The target is a DUF6869 domain-containing protein from Sphingomonadaceae.

Target sequence: MDTSHEKIAADWIIYARSTRLSSDDEHERGWVLYELARSNPEVAWQVISKLVNSYAEADLFSDDETEAKAVLSNLAAGPFEELLAEHGPVFIERLEAAARQDRRLFWTLGCIWKNSMTDEIWSRVHAAAGRISR

Starting nanobody, numbered sequentially along the chain: QVQLVETGGGLVQPGGSLKLSCAASGSPVSDYLMGWYRQAPGKQRELVATMFPNGITFSEDSVKGRFTISRDNAKNTVYLQMNSLKPEDTAVYYCNAQRVGRDLKNYWGQGTQVTVSS

Folding the sequences together gives this model.
Amino acid sequence: MDTSHEKIAADWIIYARSTRLSSDDEHERGWVLYELARSNPEVAWQVISKLVNSYAEADLFSDDETEAKAVLSNLAAGPFEELLAEHGPVFIERLEAAARQDRRLFWTLGCIWKNSMTDEIWSRVHAAAGRISR
Amino acid sequence: QVQLVETGGGLVQPGGSLKLSCAASGSPVSDYLMGWYRQAPGKQRELVATMFPNGITFSEDSVKGRFTISRDNAKNTVYLQMNSLKPEDTAVYYCNAQRVGRDLKNYWGQGTQVTVSS
Repeated sequence: MDTSHEKIAADWIIYARSTRLSSDDEHERGWVLYELARSNPEVAWQVISKLVNSYAEADLFSDDETEAKAVLSNLAAGPFEELLAEHGPVFIERLEAAARQDRRLFWTLGCIWKNSMTDEIWSRVHAAAGRISR
Repeated sequence: QVQLVETGGGLVQPGGSLKLSCAASGSPVSDYLMGWYRQAPGKQRELVATMFPNGITFSEDSVKGRFTISRDNAKNTVYLQMNSLKPEDTAVYYCNAQRVGRDLKNYWGQGTQVTVSS
């Protein structure tokens, strides 16, 4: 396991686990993964994958208010969305394959917004996770 | 804050259908992870179906193919269409709204009883 990836993931968790106003230090920790999503997308993908794998399905598919939901929903609406907006064609097939095998990734995709994604990438994100709704 | 009111429960024979409604007020349903949960007597509450903020849906294996969650943003309402009902589906059904990407909070309706019996 790459220790730099582990640190980046841990820093994201610190930043994202609270939806309250972050300190400057916590904000800078989370910014690294945003920058990687644009500049080094393979590392970003690996860190995103590690974060998804850090939690159990039960932490997501339940009525509990869990760290997993905070971390993964903010990841989805932030760096993951950015990765797909900037580099969607590179990752979309991997995303499709992984979502079929991992309900945690499926849950995370439910929290992604279209943002600046092309219609083609957005349509495939929805198809990977299920039916498209209005 | 969002307030949720479930309707549409009742007594139905096995094989029958019901459509549950969860009318929301105070906030748009599209801002929330919306869910249907159910609780049978003596059992823990369990997730049945989820409508994600972006419109993606999920249904548990026990109801997959029989129950469908849907959303009408103009009416600010989430639905659960329940087909091919079985006695095992007898429970109180609850609508849930969970804010994600911000302070996590669960909001619950009061529930609606579904009874599947001949």

All structures and binding effects here come from computation, not measurement.

The first design put P53W and N54H into the nanobody's CDR2. P53 had rested on the target's W113, while N54 had hydrogen-bonded to the target backbone at L109, G110 and I112. The variant was dropped, with far worse predicted binding than the start and no reliable pose. Histidine may have been unable to reproduce the bonds of asparagine's compact amide, though the bulky tryptophan could also have been responsible.

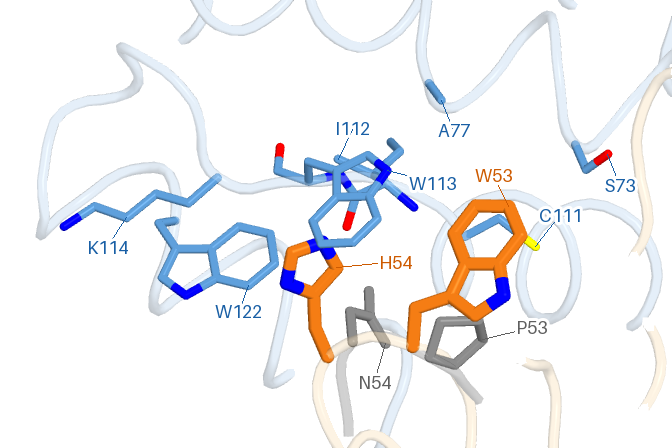
P53W and N54H near target I112, W113 and W122, with old side chains gray, new ones orange and target residues blue. Here and below, any dashes link polar atoms that lie close in one sampled model; the description keeps to bonds found in a majority of the models.

Next, P53R replaced that same proline, and D103W changed a CDR3 residue that grazed the target's T19. In the predictions, the pair appeared to compromise binding relative to the start. No dependable pose emerged, but a compact, rigid proline may suit the target's W113 better than a long side chain.

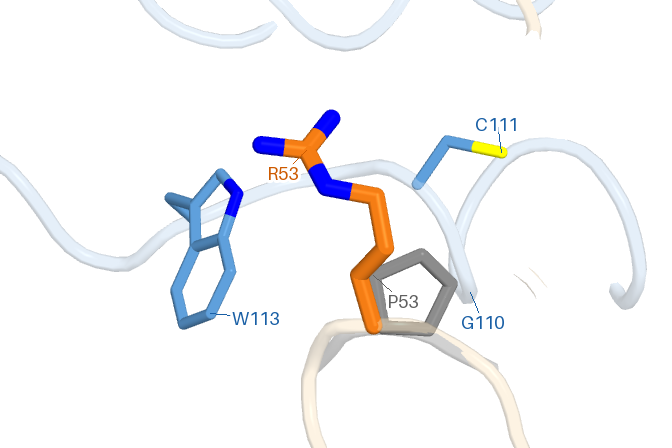
P53R beside target G110, C111 and W113.

L33F and L104Y turned two leucines aromatic. In CDR1, L33 had lain against the target's W107; in CDR3, L104 had touched its E65, T66, K69 and A70. The predicted binding call was a loss. F33 kept W107 and added the target's C111, but Y104 held only E65, and the binder's G101 and N106 lost backbone hydrogen bonds to the target. Perhaps tyrosine fitted poorly and shifted CDR3.

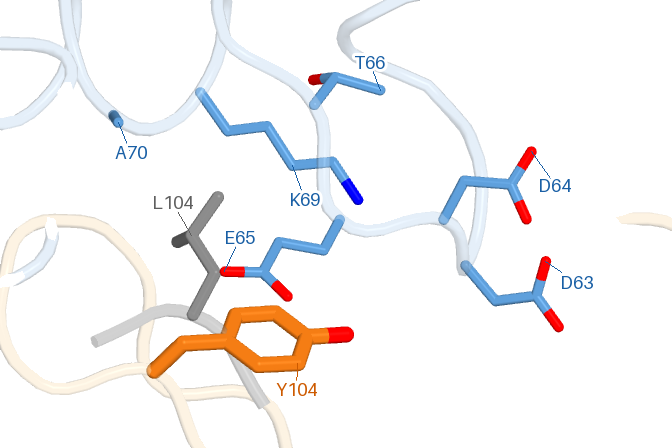
L104Y with target E65, T66, K69 and A70.

Another design combined S30R, at a CDR1 position that skimmed the target's W113, with Q98E and L104P in CDR3. Q98 had hydrogen-bonded to the target's K69, which L104 also touched. This variant was discarded, as it was modelled to bind far worse. Its placement was uncertain, though proline could have both removed leucine's packing and bent the loop.

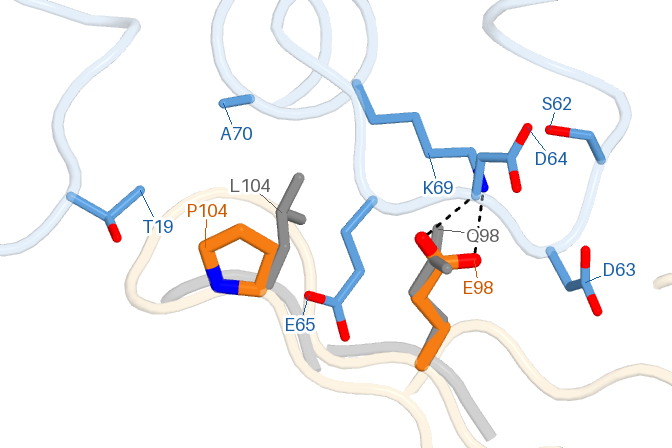
Q98E and L104P near target E65, K69 and A70.

N54E, D103N and L104E together altered the hydrogen-bonding asparagine, the light contact with the target's T19 and the leucine beside its E65. By the computation, they appeared to compromise binding severely, and no pose could be trusted. Glutamate cannot donate hydrogen bonds as asparagine does, and at position 104 it might also be repelled by E65.

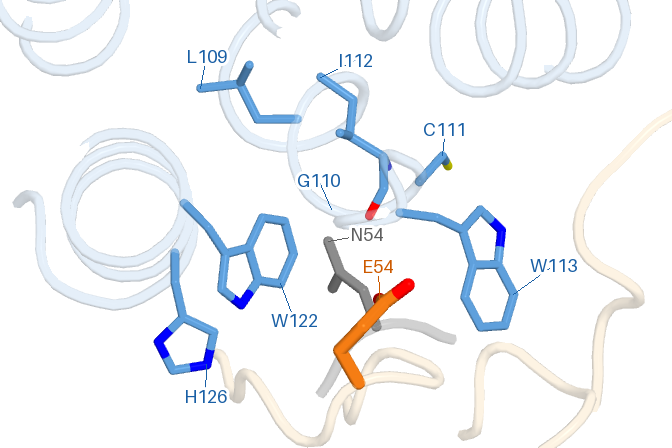
N54E among target L109, G110, I112 and W122.

N54M came with F58G and R102K. In CDR2, F58 had nestled against the target's F61, R103 and F106, while R102 in CDR3 had only brushed its T19. The computed call was a large loss in binding, without a convincing pose. Giving up both a hydrogen-bonding amide and an aromatic ring was a plausible cause.

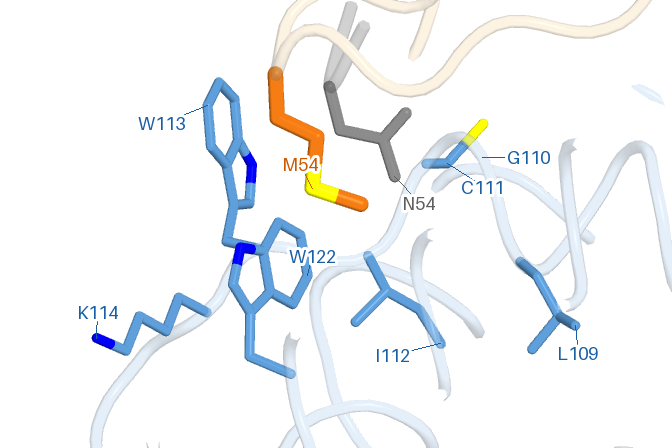
N54M beside target L109, G110 and I112.

S30R returned alongside two CDR2 mutations, F52I and G55A. F52 had pressed on the target's F106, W107 and G110, and G55 had just reached its H126 and R131. The variant was set aside, with far worse predicted binding and no settled pose. Isoleucine may not cover that aromatic patch as a flat ring does, and the turn may need glycine's flexibility.

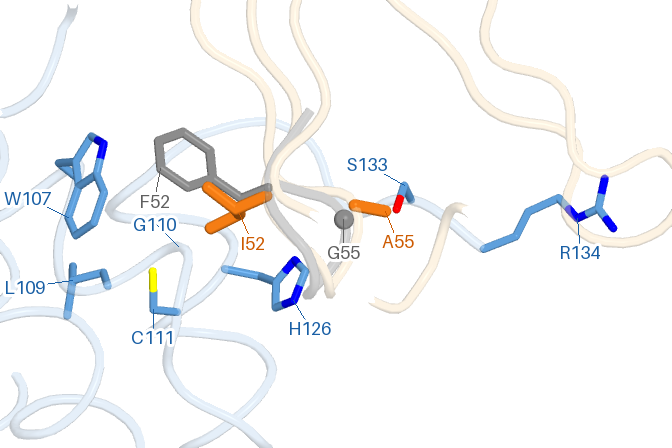
F52I and G55A, laid onto the earlier design's pose, near target W107, G110 and H126.

F52I was then joined by P53Y, at the contact with the target's W113, and K105Q, at a CDR3 position in faint contact with its E65. The modelling suggested that the trio weakened binding sharply. There was no reliable pose to inspect, but the result again fitted a preference for the original F52 and P53.

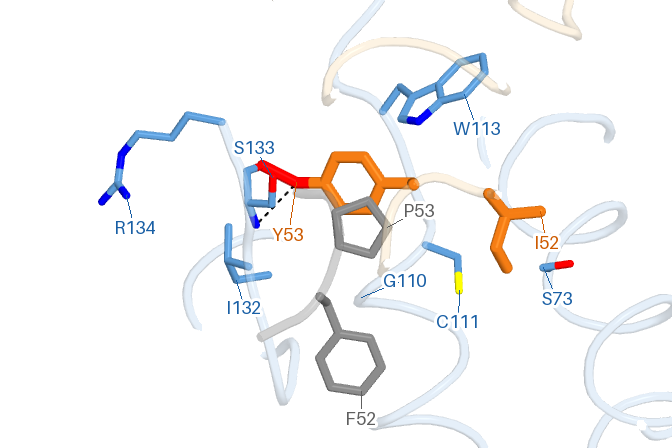
F52I and P53Y near target G110, C111 and W113.

D31N, T57I and D103F placed one mutation in each CDR. D31 had made no steady contact, T57 had skimmed the target's F106, A129 and R131, and D103 had grazed its T19. The predicted binding call was a gain, and this design replaced the start as the running best.

F103 now packed against T19, and the neighbouring R102 against the target's L21, while N31 and I57 remained peripheral. A salt bridge to the target's R103 passed from the binder's E60 to its D61. The added CDR3 packing was a likely contributor, although none of the three mutations was tested alone.

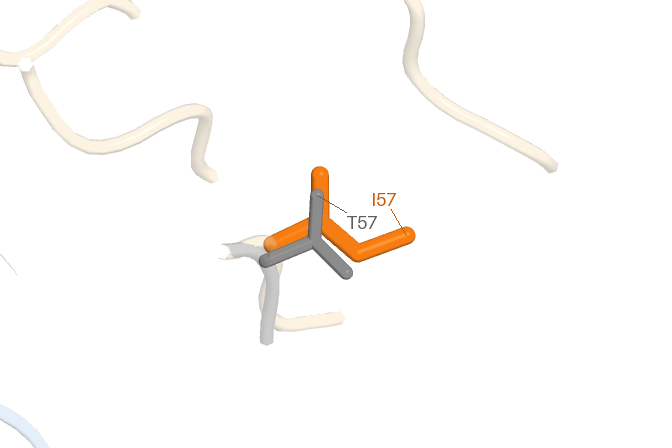
T57I, with no target residue close enough to be drawn.

On this new background came V100P and K105R. In CDR3, V100 had touched the target's S73 and W107, and K105 had scarcely met its E65. The variant was dropped, being predicted to bind far worse than the running best. With no trustworthy pose, one could only suspect that proline constrained this version of the loop unfavorably.

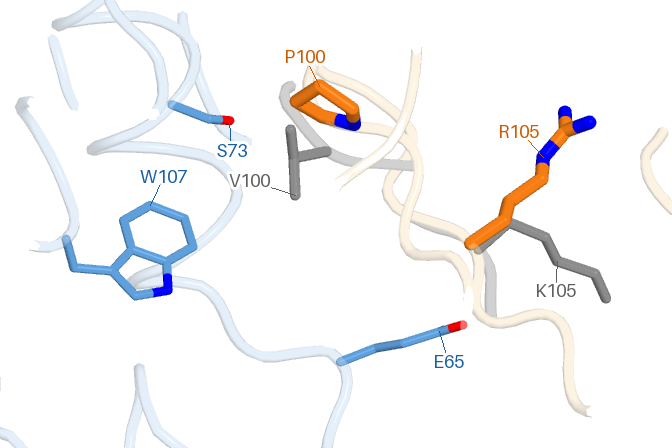
V100P and K105R with target E65, S73 and W107.

K105R was also tried with S30T and L33S in CDR1. Of the three old residues, only L33 had made a firm contact, with the target's W107. In the predictions, the combination appeared to damage binding badly and left the pose unresolved. A small, polar serine would probably cover the tryptophan less well than leucine.

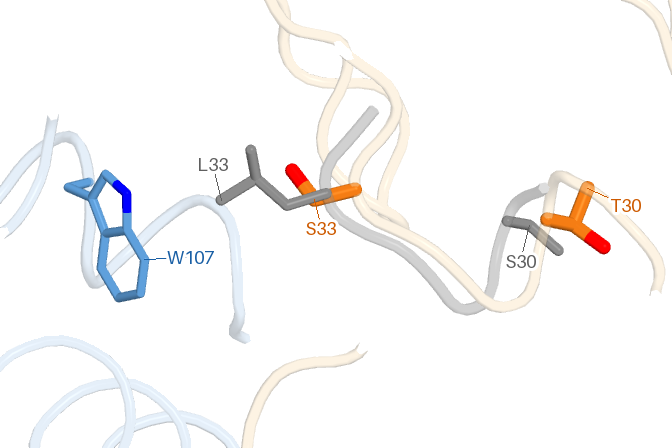
L33S and S30T with target W107.

The next design combined the reversion I57T with Q98L and K105R. In the running best, Q98 had hydrogen-bonded to the target's K69 and S62 backbone, while I57 and K105 had made only glancing contacts. The computed call was a large gain in binding, and all three mutations entered the running best.

L98 lay against K69, while T57 and R105 stayed at the margins. The binder's N106 gained packing on the target's E65, and the salt bridge returned from D61 to E60, though the binder's Y37 and R102 each lost a hydrogen bond. Leucine may suit the hydrocarbon stretch of lysine's side chain, but its share of the gain was not isolated.

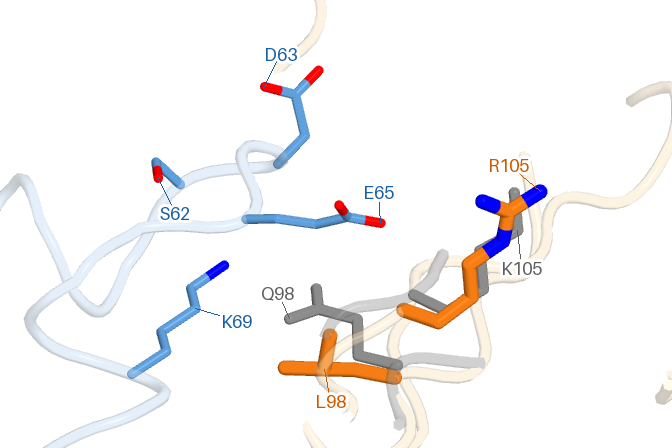
Q98L and K105R near target S62, E65 and K69.

I56F and L98E followed. In CDR2, I56 had touched the target's F106, H126 and A129, and L98 had rested on its K69. The variant was rejected, with far worse modelled binding. Yet F56 reached further, to the target's L109, G110 and V125, and E98 formed a salt bridge with K69. Meanwhile, the binder's N54 lost its backbone hydrogen bond to H126, and E60 its salt bridge. The ring may have crowded CDR2, or stripping water from glutamate may have cost more than the charge pair returned.

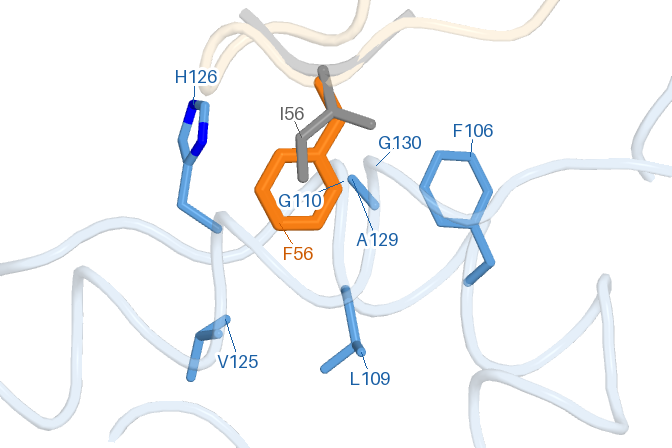
I56F among target F106, L109, V125 and H126.

R105P and N106L changed the end of CDR3. R105 had merely brushed the target's E65, whereas N106 had hydrogen-bonded to both E65 and the target's D63 backbone. By the computation, the pair appeared to undermine binding heavily, with no credible pose. Leucine has no side-chain amide to offer, and proline may have distorted the neighbouring backbone.

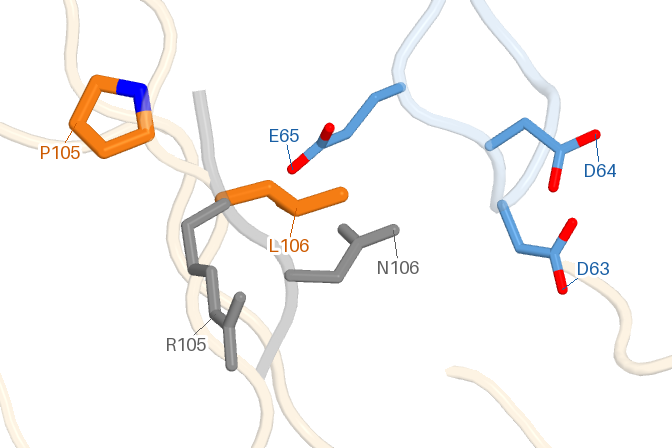
R105P and N106L beside target D63, D64 and E65.

I56F reappeared with V100I and L104R. I56 had sat by the target's F106, V100 against its S73, and L104 against its E65, K69 and A70. The predicted binding call was a large loss. No firm pose was available to explain it, though all three side chains grew, and arginine would have brought positive charge close to K69.

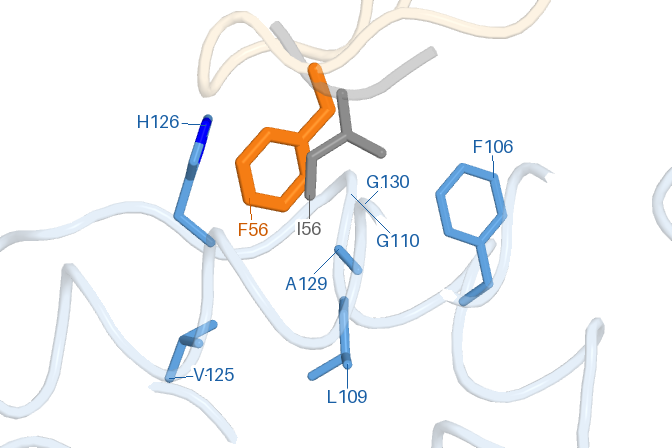
I56F with target F106, G110, H126 and A129.

I56M and V100P changed the isoleucine that touched the target's F106, H126 and A129, and the valine on its S73. This variant was a keeper, predicted to bind better, and became the running best. M56 traded A129 for the target's L109 and G110, while P100 hardly met S73. The binder's L33 gained the target's C111, and E60 lost its salt bridge.

Flexible methionine may have fitted where a rigid ring could not. V100P had earlier been part of a large predicted loss, so its effect may depend on residues such as L98, or M56 may have outweighed a cost. The contacts did not settle which.

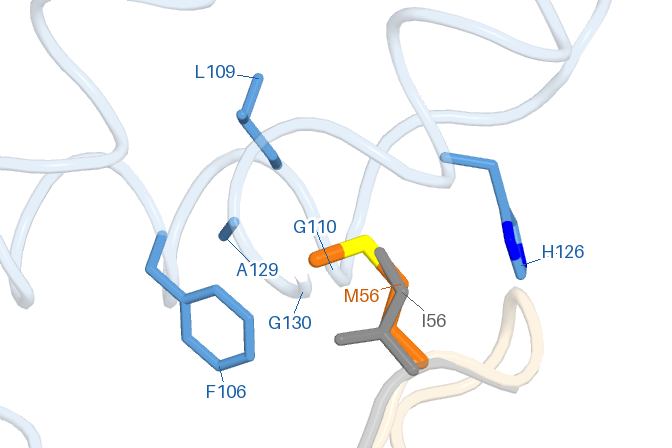
I56M among target F106, L109, G110 and H126.

That design was the best overall, predicted to bind far better than the start and modelled with a confident interface. It carried D31N, I56M, Q98L, V100P, D103F and K105R.

Final sequence: QVQLVETGGGLVQPGGSLKLSCAASGSPVSNYLMGWYRQAPGKQRELVATMFPNGMTFSEDSVKGRFTISRDNAKNTVYLQMNSLKPEDTAVYYCNALRPGRFLRNYWGQGTQVTVSS

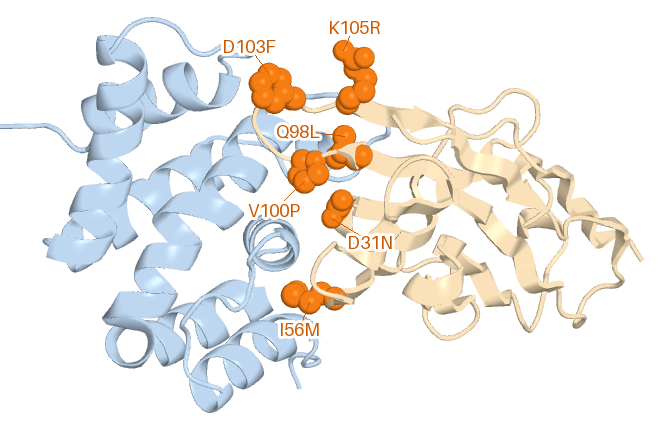
The whole final complex, with the target pale blue, the binder pale orange and side chains that differ from the start as orange spheres.

For this target, the predictions favor keeping the binder's core: aromatic F52 and F58 around the target's F106, leucine at 33 on its W107, proline at 53 on its W113, and asparagines at 54 and 106 bonding to its backbone. The framework's Y37, R45, L47 and W108, never varied, meet the target's F61 to D63. Around that core, the favored designs offer hydrophobic packing: methionine at 56, leucines at 98 and 104 beside the target's K69, and phenylalanine at 103 on its T19.

The predictions disfavor replacing F52, P53 or N54, and placing phenylalanine at 56, glutamate at 98, or tyrosine, proline or a charge at 104. Because the mutations always came in groups, these preferences are inferences from combinations.